The target is a DNA-binding transcriptional MerR regulator from Nocardiopsaceae.

Target sequence: MKSSDGELTIGELAADFGLATHVLRHWESVGVLHPARRVGDRRRYNDEHRFRVALILQAKAAGLSLEQIREVVEAPDGTARRDRLTAFLAELDERIERLRSARELVAHAVGCPHEDFLACARMREILHDCRIPGNGTADAHVCVREPFGGDRVVPDR

Starting minibinder: PNYDFKKLSPYELAKAYYEILAAGGDGDGDSEEDAEYDALAAESFAAMNANPDAKRIFDEYFAQ

Predicted structure:
């Protein structure tokens, strides 16, 4: 029976996306997926639920947690939804910046012919001194909770 | 099964929740979806989700 007949079991919905049924049950527990109705104890779904599953998968691939996805899809109105998406954009921007900083550090170590990262005195100072700004990456919080070595951490605070 | 969720470690909470979900969800059938089994899954989720370590463990090792 094709899905164009309107109703799916949880097994049919999961199979359409190559998922195990317990994945969809977990999504229901979290609150990102709700069956259209129950017949006895049997969950029923429709084409809108296929759209919802596809949306959840895309959002997970973009890095949203299930809780973040719930907050977006269950937002009471478009203003609240936009606010929640805006917060996630800020979170993504922070991740991008951290990745850019890490990439610059690695690129420096690989491309600098006169620097061995493990022997680089400047890099050792940077890792020891949490106040040192990055090499333009400006991760602002170069402070580590457990400075390496410990005995050279704060010359002038 | 007779679970005392408050006595379970974070890993045991996450594993119990996963096992309850996996055991009860396959057929979407009448006999495997009875109200007692759904109630157990809901109780297990609530206990697991209230524990940040258990939730992290579930997300890392059991959720897919």
């Amino acid at each position: 029976m094709k899905s164009s007949d309107g109703e799916l079991t949880i097994g049919e919905l999961a199979a359409d996306f190559g998922l195990a049924t317990h994945v969809l049950r977990h999504w229901e527990s979290v609150g990102v997926l709700h069956p259209a109705r129950r017949v006895g104890d049997r969950r029923r779904y429709n084409d809108e639920h296929r759209f919802r599953v596809a949306l959840i998968l895309q959002a997970k691939a973009a890095g949203l947690s299930l809780e973040q996805i719930r907050e977006v899809v269950e937002a009471p109105d478009g203003t609240a939804r936009r606010d929640r998406l805006t917060a996630f954009l800020a979170e993504l921007d922070e991740r991008i910046e951290r990745l850019r900083s890490a990439r610059e550090l690695v690129a420096h170590a690989v491309g600098c012919p006169h620097e061995d990262f493990l022997a680089c005195a400047r890099m050792r100072e940077i890792l020891h001194d949490c106040r040192i700004p990055g090499n333009g990456t400006a991760d602002a919080h170069v402070c580590v909770r457990e400075p390496f070595g410990g005995d050279r951490v704060v010359p002038d605070r | 099964p007779n679970y005392d969720f408050k006595k379970l470690s974070p890993y045991e909470l996450a594993k119990a929740y996963y096992e309850i979900l996996a055991a009860g969800g396959d057929g979407d059938g009448d006999s495997e979806e009875d109200a007692e089994y759904d109630a157990l899954a809901a109780e297990s989720f609530a206990a697991m989700n209230a524990n940040p370590d258990a939730k992290r463990i579930f997300d890392e090792y059991f959720a897919q």

All structures and binding effects described here come from computation, not from experiment.

The first design makes the replacement D34E in the binder's second helix, where Asp34 has no steady contact with the target. It ranks better and becomes the running best. Glu34 forms a salt bridge with the target's Arg43, probably because the extra methylene brings its negative charge within reach.

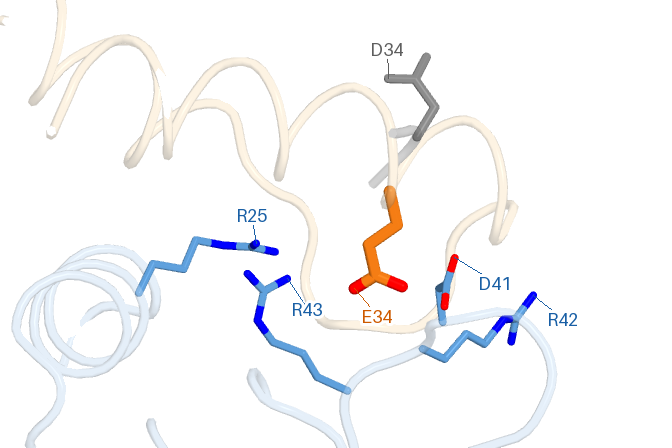
D34E near target Arg25, Asp41, Arg42 and Arg43, with the old side chain gray, the new one orange and target residues blue. The close-ups each come from a single predicted structure, whose polar contacts are dashed; the text follows the consensus of the predictions, so the two can differ.

L21F changes a first-helix leucine that rests against the target's His22, Arg25 and His26. Computed binding drops sharply, so Leu21 stays. The variant cannot be placed on the target with confidence, and one plausible explanation is that the rigid ring is too bulky for the space leucine fills.

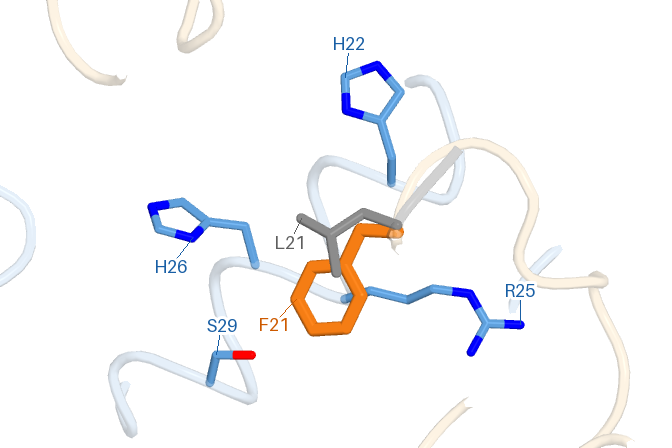
L21F laid onto the earlier pose, beside target His22, Arg25, His26 and Ser29.

In the second helix, D38Q replaces an aspartate that forms salt bridges with target Arg25 and Arg43. The design ranks worse. Gln38 only grazes those arginines, and the binder's Asp26 loses a backbone hydrogen bond to target Thr9. This basic patch seems to need a charge that an amide cannot supply.

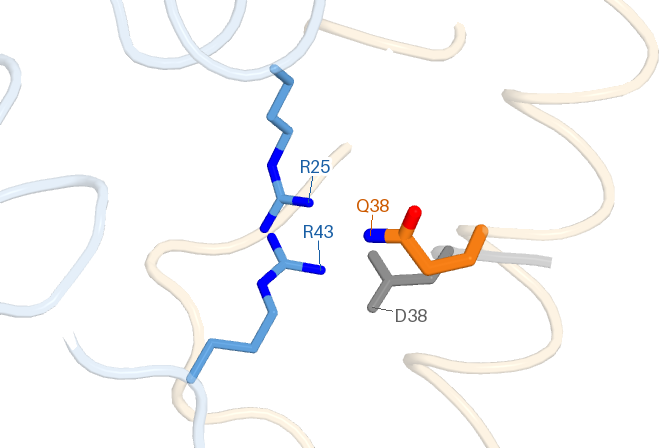
D38Q with target Arg25 and Arg43.

The next design combines Y17S and G27W. Tyr17, in the first helix, lies against target His26 and hydrogen-bonds to it and to Ser29, while Gly27, in the binder's loop, makes a backbone hydrogen bond to target Arg44. The pair is predicted to weaken binding greatly. No reliable pose emerges, and this design alone cannot divide the blame.

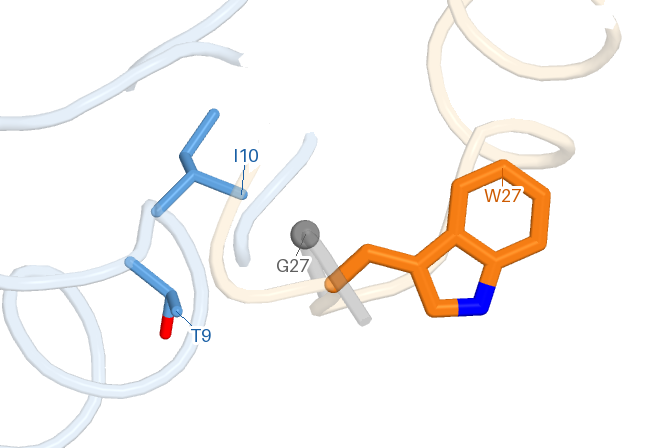
G27W laid onto the earlier pose, near target Thr9 and Ile10.

D26M and D30L exchange two loop aspartates for hydrophobic residues. Asp26 sits against target Gly11 and makes backbone hydrogen bonds with it and Thr9, whereas Asp30 merely brushes target Arg42. Computed binding goes down. Met26 stays against Gly11 without the hydrogen bonds, and Leu30 finds no steady partner. The binder's Leu21 also loses contact with target His22, and its Gly25 loses a backbone bond to target Arg25, suggesting that one or both replacements shift the loop.

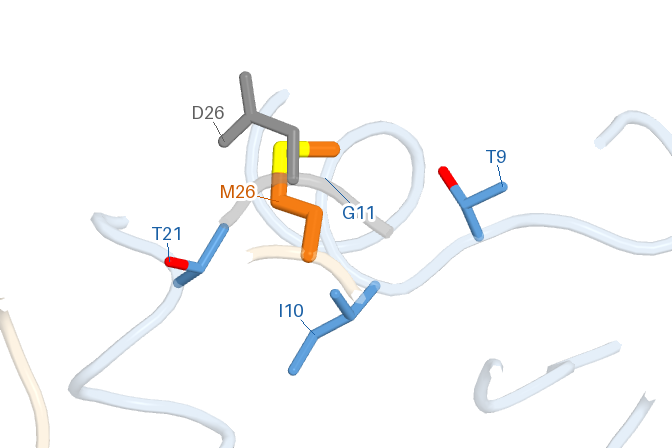
D26M among target Thr9, Ile10, Gly11 and Thr21.

G27H alters only the loop glycine whose backbone bonds to target Arg44. It is predicted to impair binding. His27 makes no lasting contact, and neighboring Asp26 loses its backbone bonds to target Thr9 and Gly11. Glycine may permit a loop shape that larger residues disfavor.

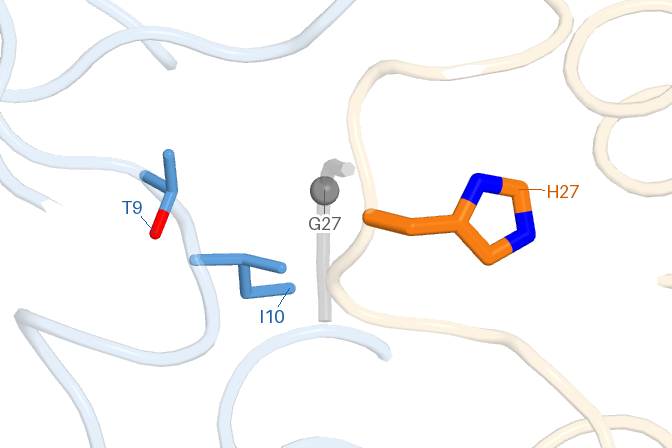
G27H beside target Thr9 and Ile10.

Y17F removes just the hydroxyl from the tyrosine that hydrogen-bonds to target His26 and Ser29. The design ranks far worse. Phe17 still lies against His26, but both hydrogen bonds are gone, and new contacts from binder Glu34 to target Arg25 and binder Ala35 to target Asp41 do not compensate. The hydroxyl appears to be a major anchor.

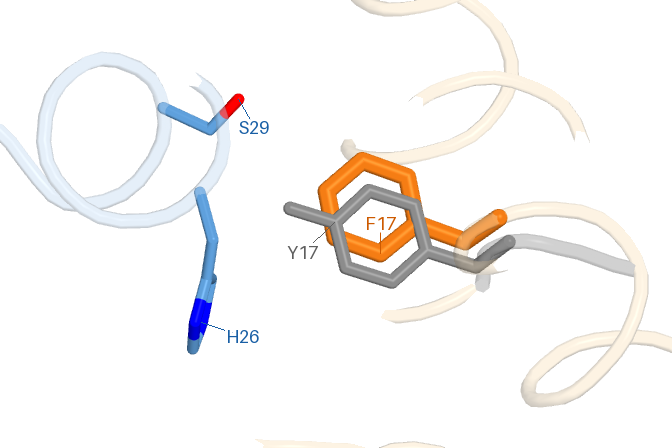
Y17F with target His26 and Ser29.

With A22H, a ring replaces a first-helix alanine that only skims the target's His22. Computed binding falls. The new histidine touches and hydrogen-bonds to that target residue, but the binder's Tyr18 and Leu21 lose their hold on it, and Asp26 loses its bond to target Thr9. The added contact apparently displaces more useful ones.

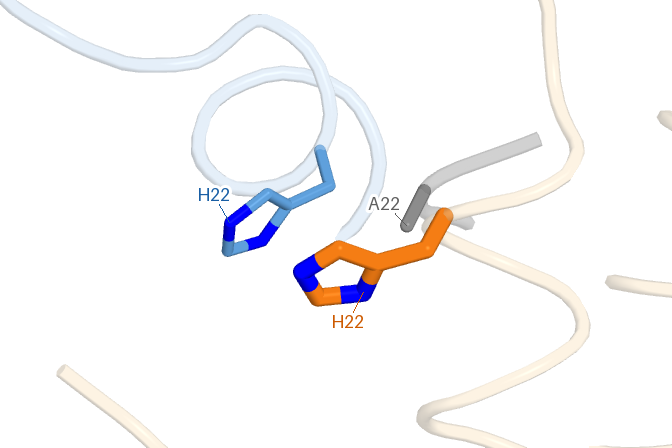
The binder's A22H next to the target's His22.

D26H returns to the loop aspartate that nestles against target Gly11 and makes backbone bonds with it and Thr9. This replacement is predicted to weaken binding. The histidine loses those bonds and only brushes target Ile10, Gly11 and Thr21. The methionine variant loses them too, so aspartate's side chain may help hold the backbone in position.

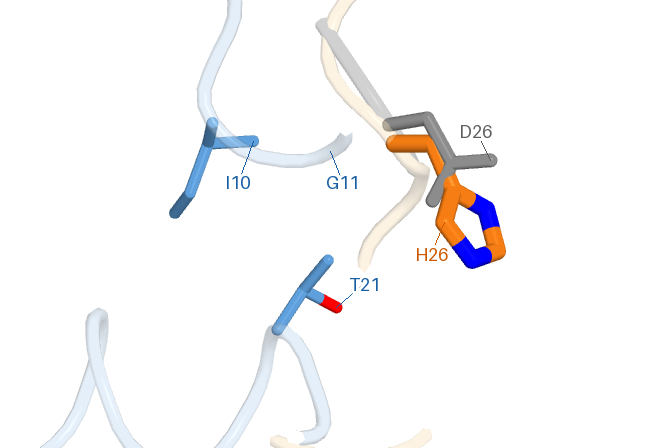
D26H near target Ile10, Gly11 and Thr21.

Y17T puts a short, branched alcohol in place of the tyrosine that reaches target His26 and Ser29. Computed binding goes down steeply, and the model gives no trustworthy pose. Taken with Y17F, this suggests that the position needs both a hydroxyl and a ring to carry it far enough.

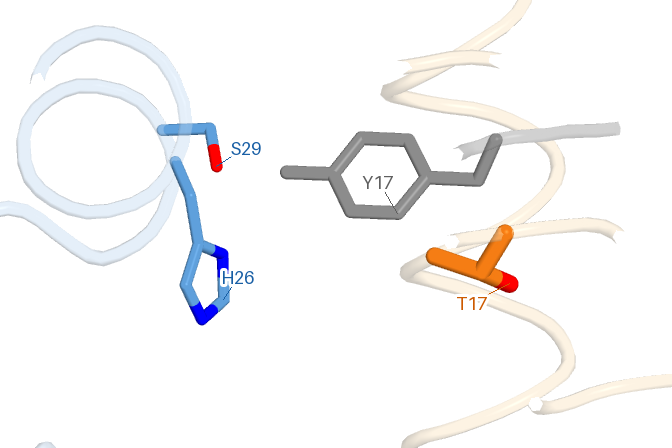
Y17T with target His26 and Ser29.

E34A trims away the second-helix carboxylate that pairs with target Arg43. The design ranks worse, and Glu34 is kept. Ala34 just grazes target Asp41, while binder Leu21 slips off target His22 and binder Asp26 loses its backbone bonds. With both aspartate and alanine behind glutamate, length and charge each seem to matter.

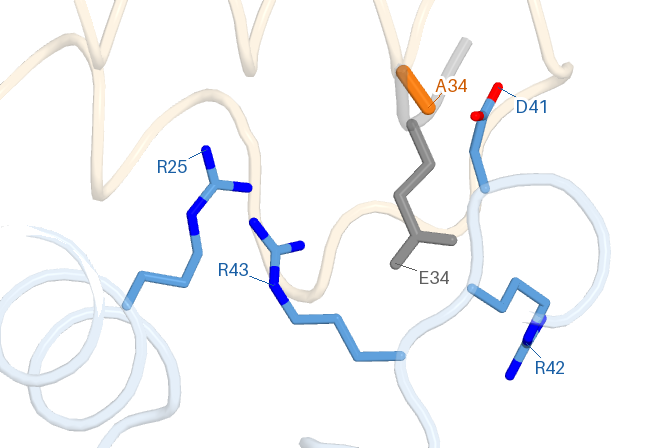
E34A near target Arg25, Asp41, Arg42 and Arg43.

In the third helix, K55R replaces a lysine that forms a salt bridge with target Glu67. It is predicted to strengthen binding and joins D34E in the running best. Arg55 keeps the same partner. Its broad guanidinium group may meet the carboxylate more favorably, though the contacts themselves show no difference.

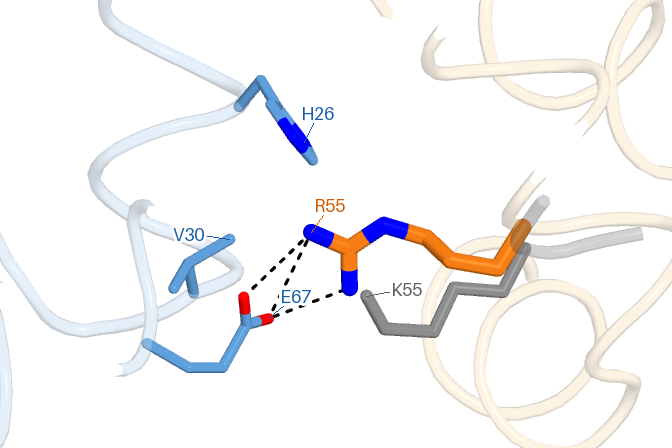
K55R with target His26, Val30 and Glu67.

Y18F takes the hydroxyl off a first-helix tyrosine that leans on target His22. Against the new running best, it ranks worse. Phe18 leans on the same histidine, so the contacts do not explain the loss.

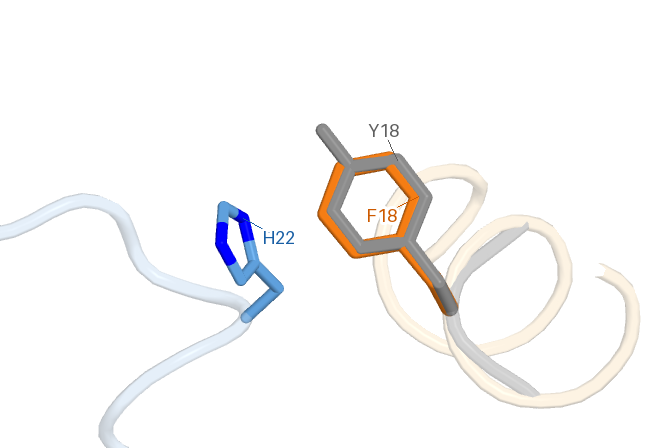
Y18F beside target His22.

F58V shrinks a third-helix phenylalanine that presses against target His26. Computed binding is about unchanged, and the running best keeps Phe58. Val58 hardly reaches His26, and binder Arg55 loses its salt bridge. However, binder Phe62 settles against target His22 and His26 and makes a backbone hydrogen bond to target Lys60, which may offset the losses.

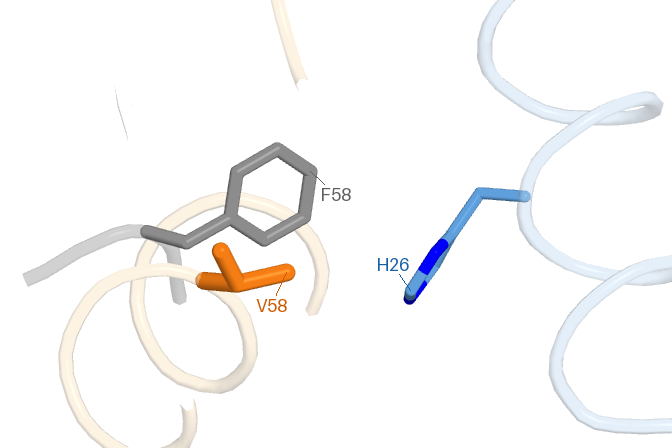
F58V beside target His26.

G27Y places an aromatic ring on the loop glycine, which in the running best lightly contacts target Thr9, Ile10 and Arg42. The replacement is predicted to impair binding. Tyr27 only skims target Ile10 and Arg25. Binder Gly25 gains a backbone bond to target Thr21 and binder Asp28 a salt bridge to target Arg44, but Asp26 loses its backbone bonds and Asp38 its bridge to target Arg38. Again, bulk here seems to rearrange the loop.

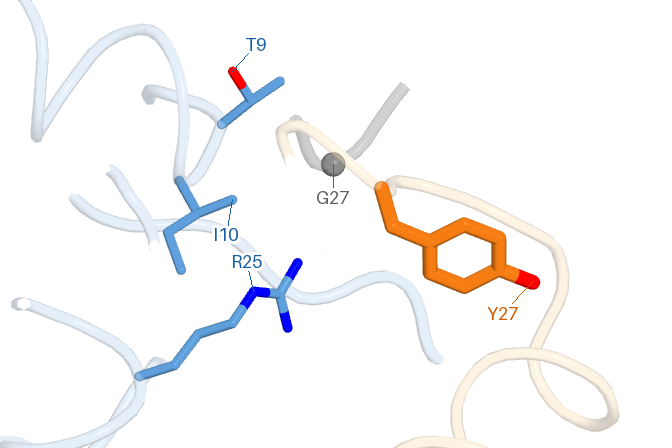
G27Y near target Thr9, Ile10 and Arg25.

Y37H and A41V change two second-helix residues, neither in steady contact with the target. Computed binding goes up, and both enter the running best. His37 lies against target Arg25, Val41 brushes target Ser29, and binder Gly27 regains its backbone bond to target Arg44. A closer fit along this helix is a likely reason, but neither replacement can be credited alone.

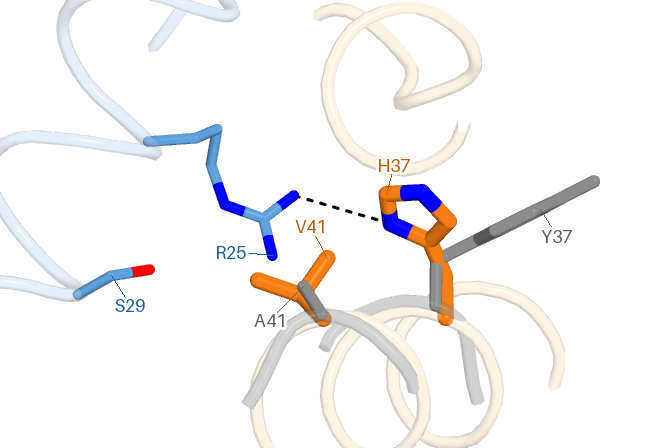
Y37H and A41V with target Arg25 and Ser29.

Another design pairs D30P, at a loop aspartate with no steady partner, with R55K, at the arginine bridging to target Glu67. It ranks about the same, and neither replacement is carried forward. Pro30 makes no lasting contact, and Lys55 preserves the salt bridge. Arginine's earlier advantage may depend on context or be balanced here by the proline.

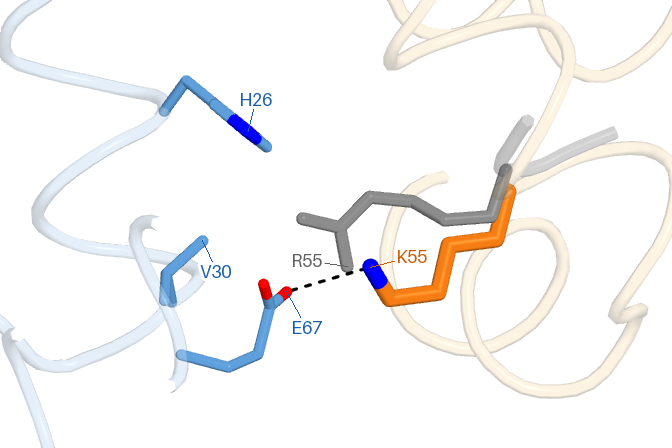
R55K with target His26, Val30 and Glu67.

The best design overall carries D34E, Y37H, A41V and K55R. It ranks far better than the start, and its interface is predicted with confidence.

Final minibinder: PNYDFKKLSPYELAKAYYEILAAGGDGDGDSEEEAEHDALVAESFAAMNANPDARRIFDEYFAQ

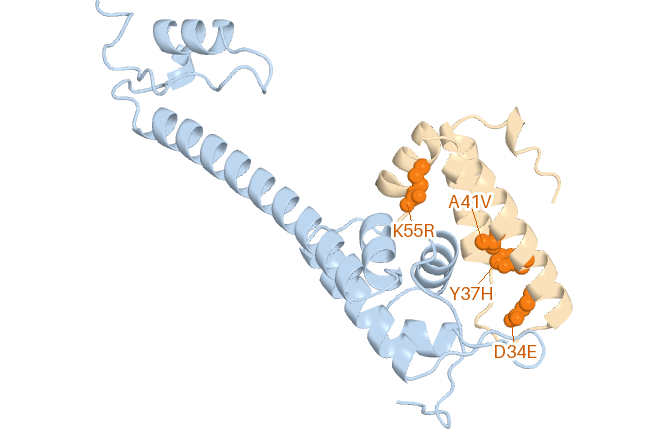
The final complex, with the target pale blue, the binder pale orange and side chains that differ from the start as orange spheres.

The predictions favor a binder that grips the target helix bearing His22, Arg25, His26 and Ser29. Binder positions 17 and 21 are the most sensitive, calling for a hydrogen-bonding tyrosine and for leucine over a bulkier ring. Tyrosine is also preferred at 18. The binder's Phe45 covers target Ser29 and Val30, and its Phe58 meets target His26, although valine is tolerated there. His37 and Val41 are favored as a pair.

Around that core, the predictions favor complementary charges: binder Glu34 and Asp38 facing the target's Arg38 and Arg43, and a positive residue at binder position 55, perhaps best arginine, facing target Glu67. The binder's loop does best with Asp26 and Gly27, whose backbones bond to target Thr9, Gly11 and Arg44. The changes to avoid are removing either first-helix tyrosine hydroxyl at 17 or 18, neutralizing the acids at 34 or 38, and adding bulk at binder positions 21, 22, 26 or 27.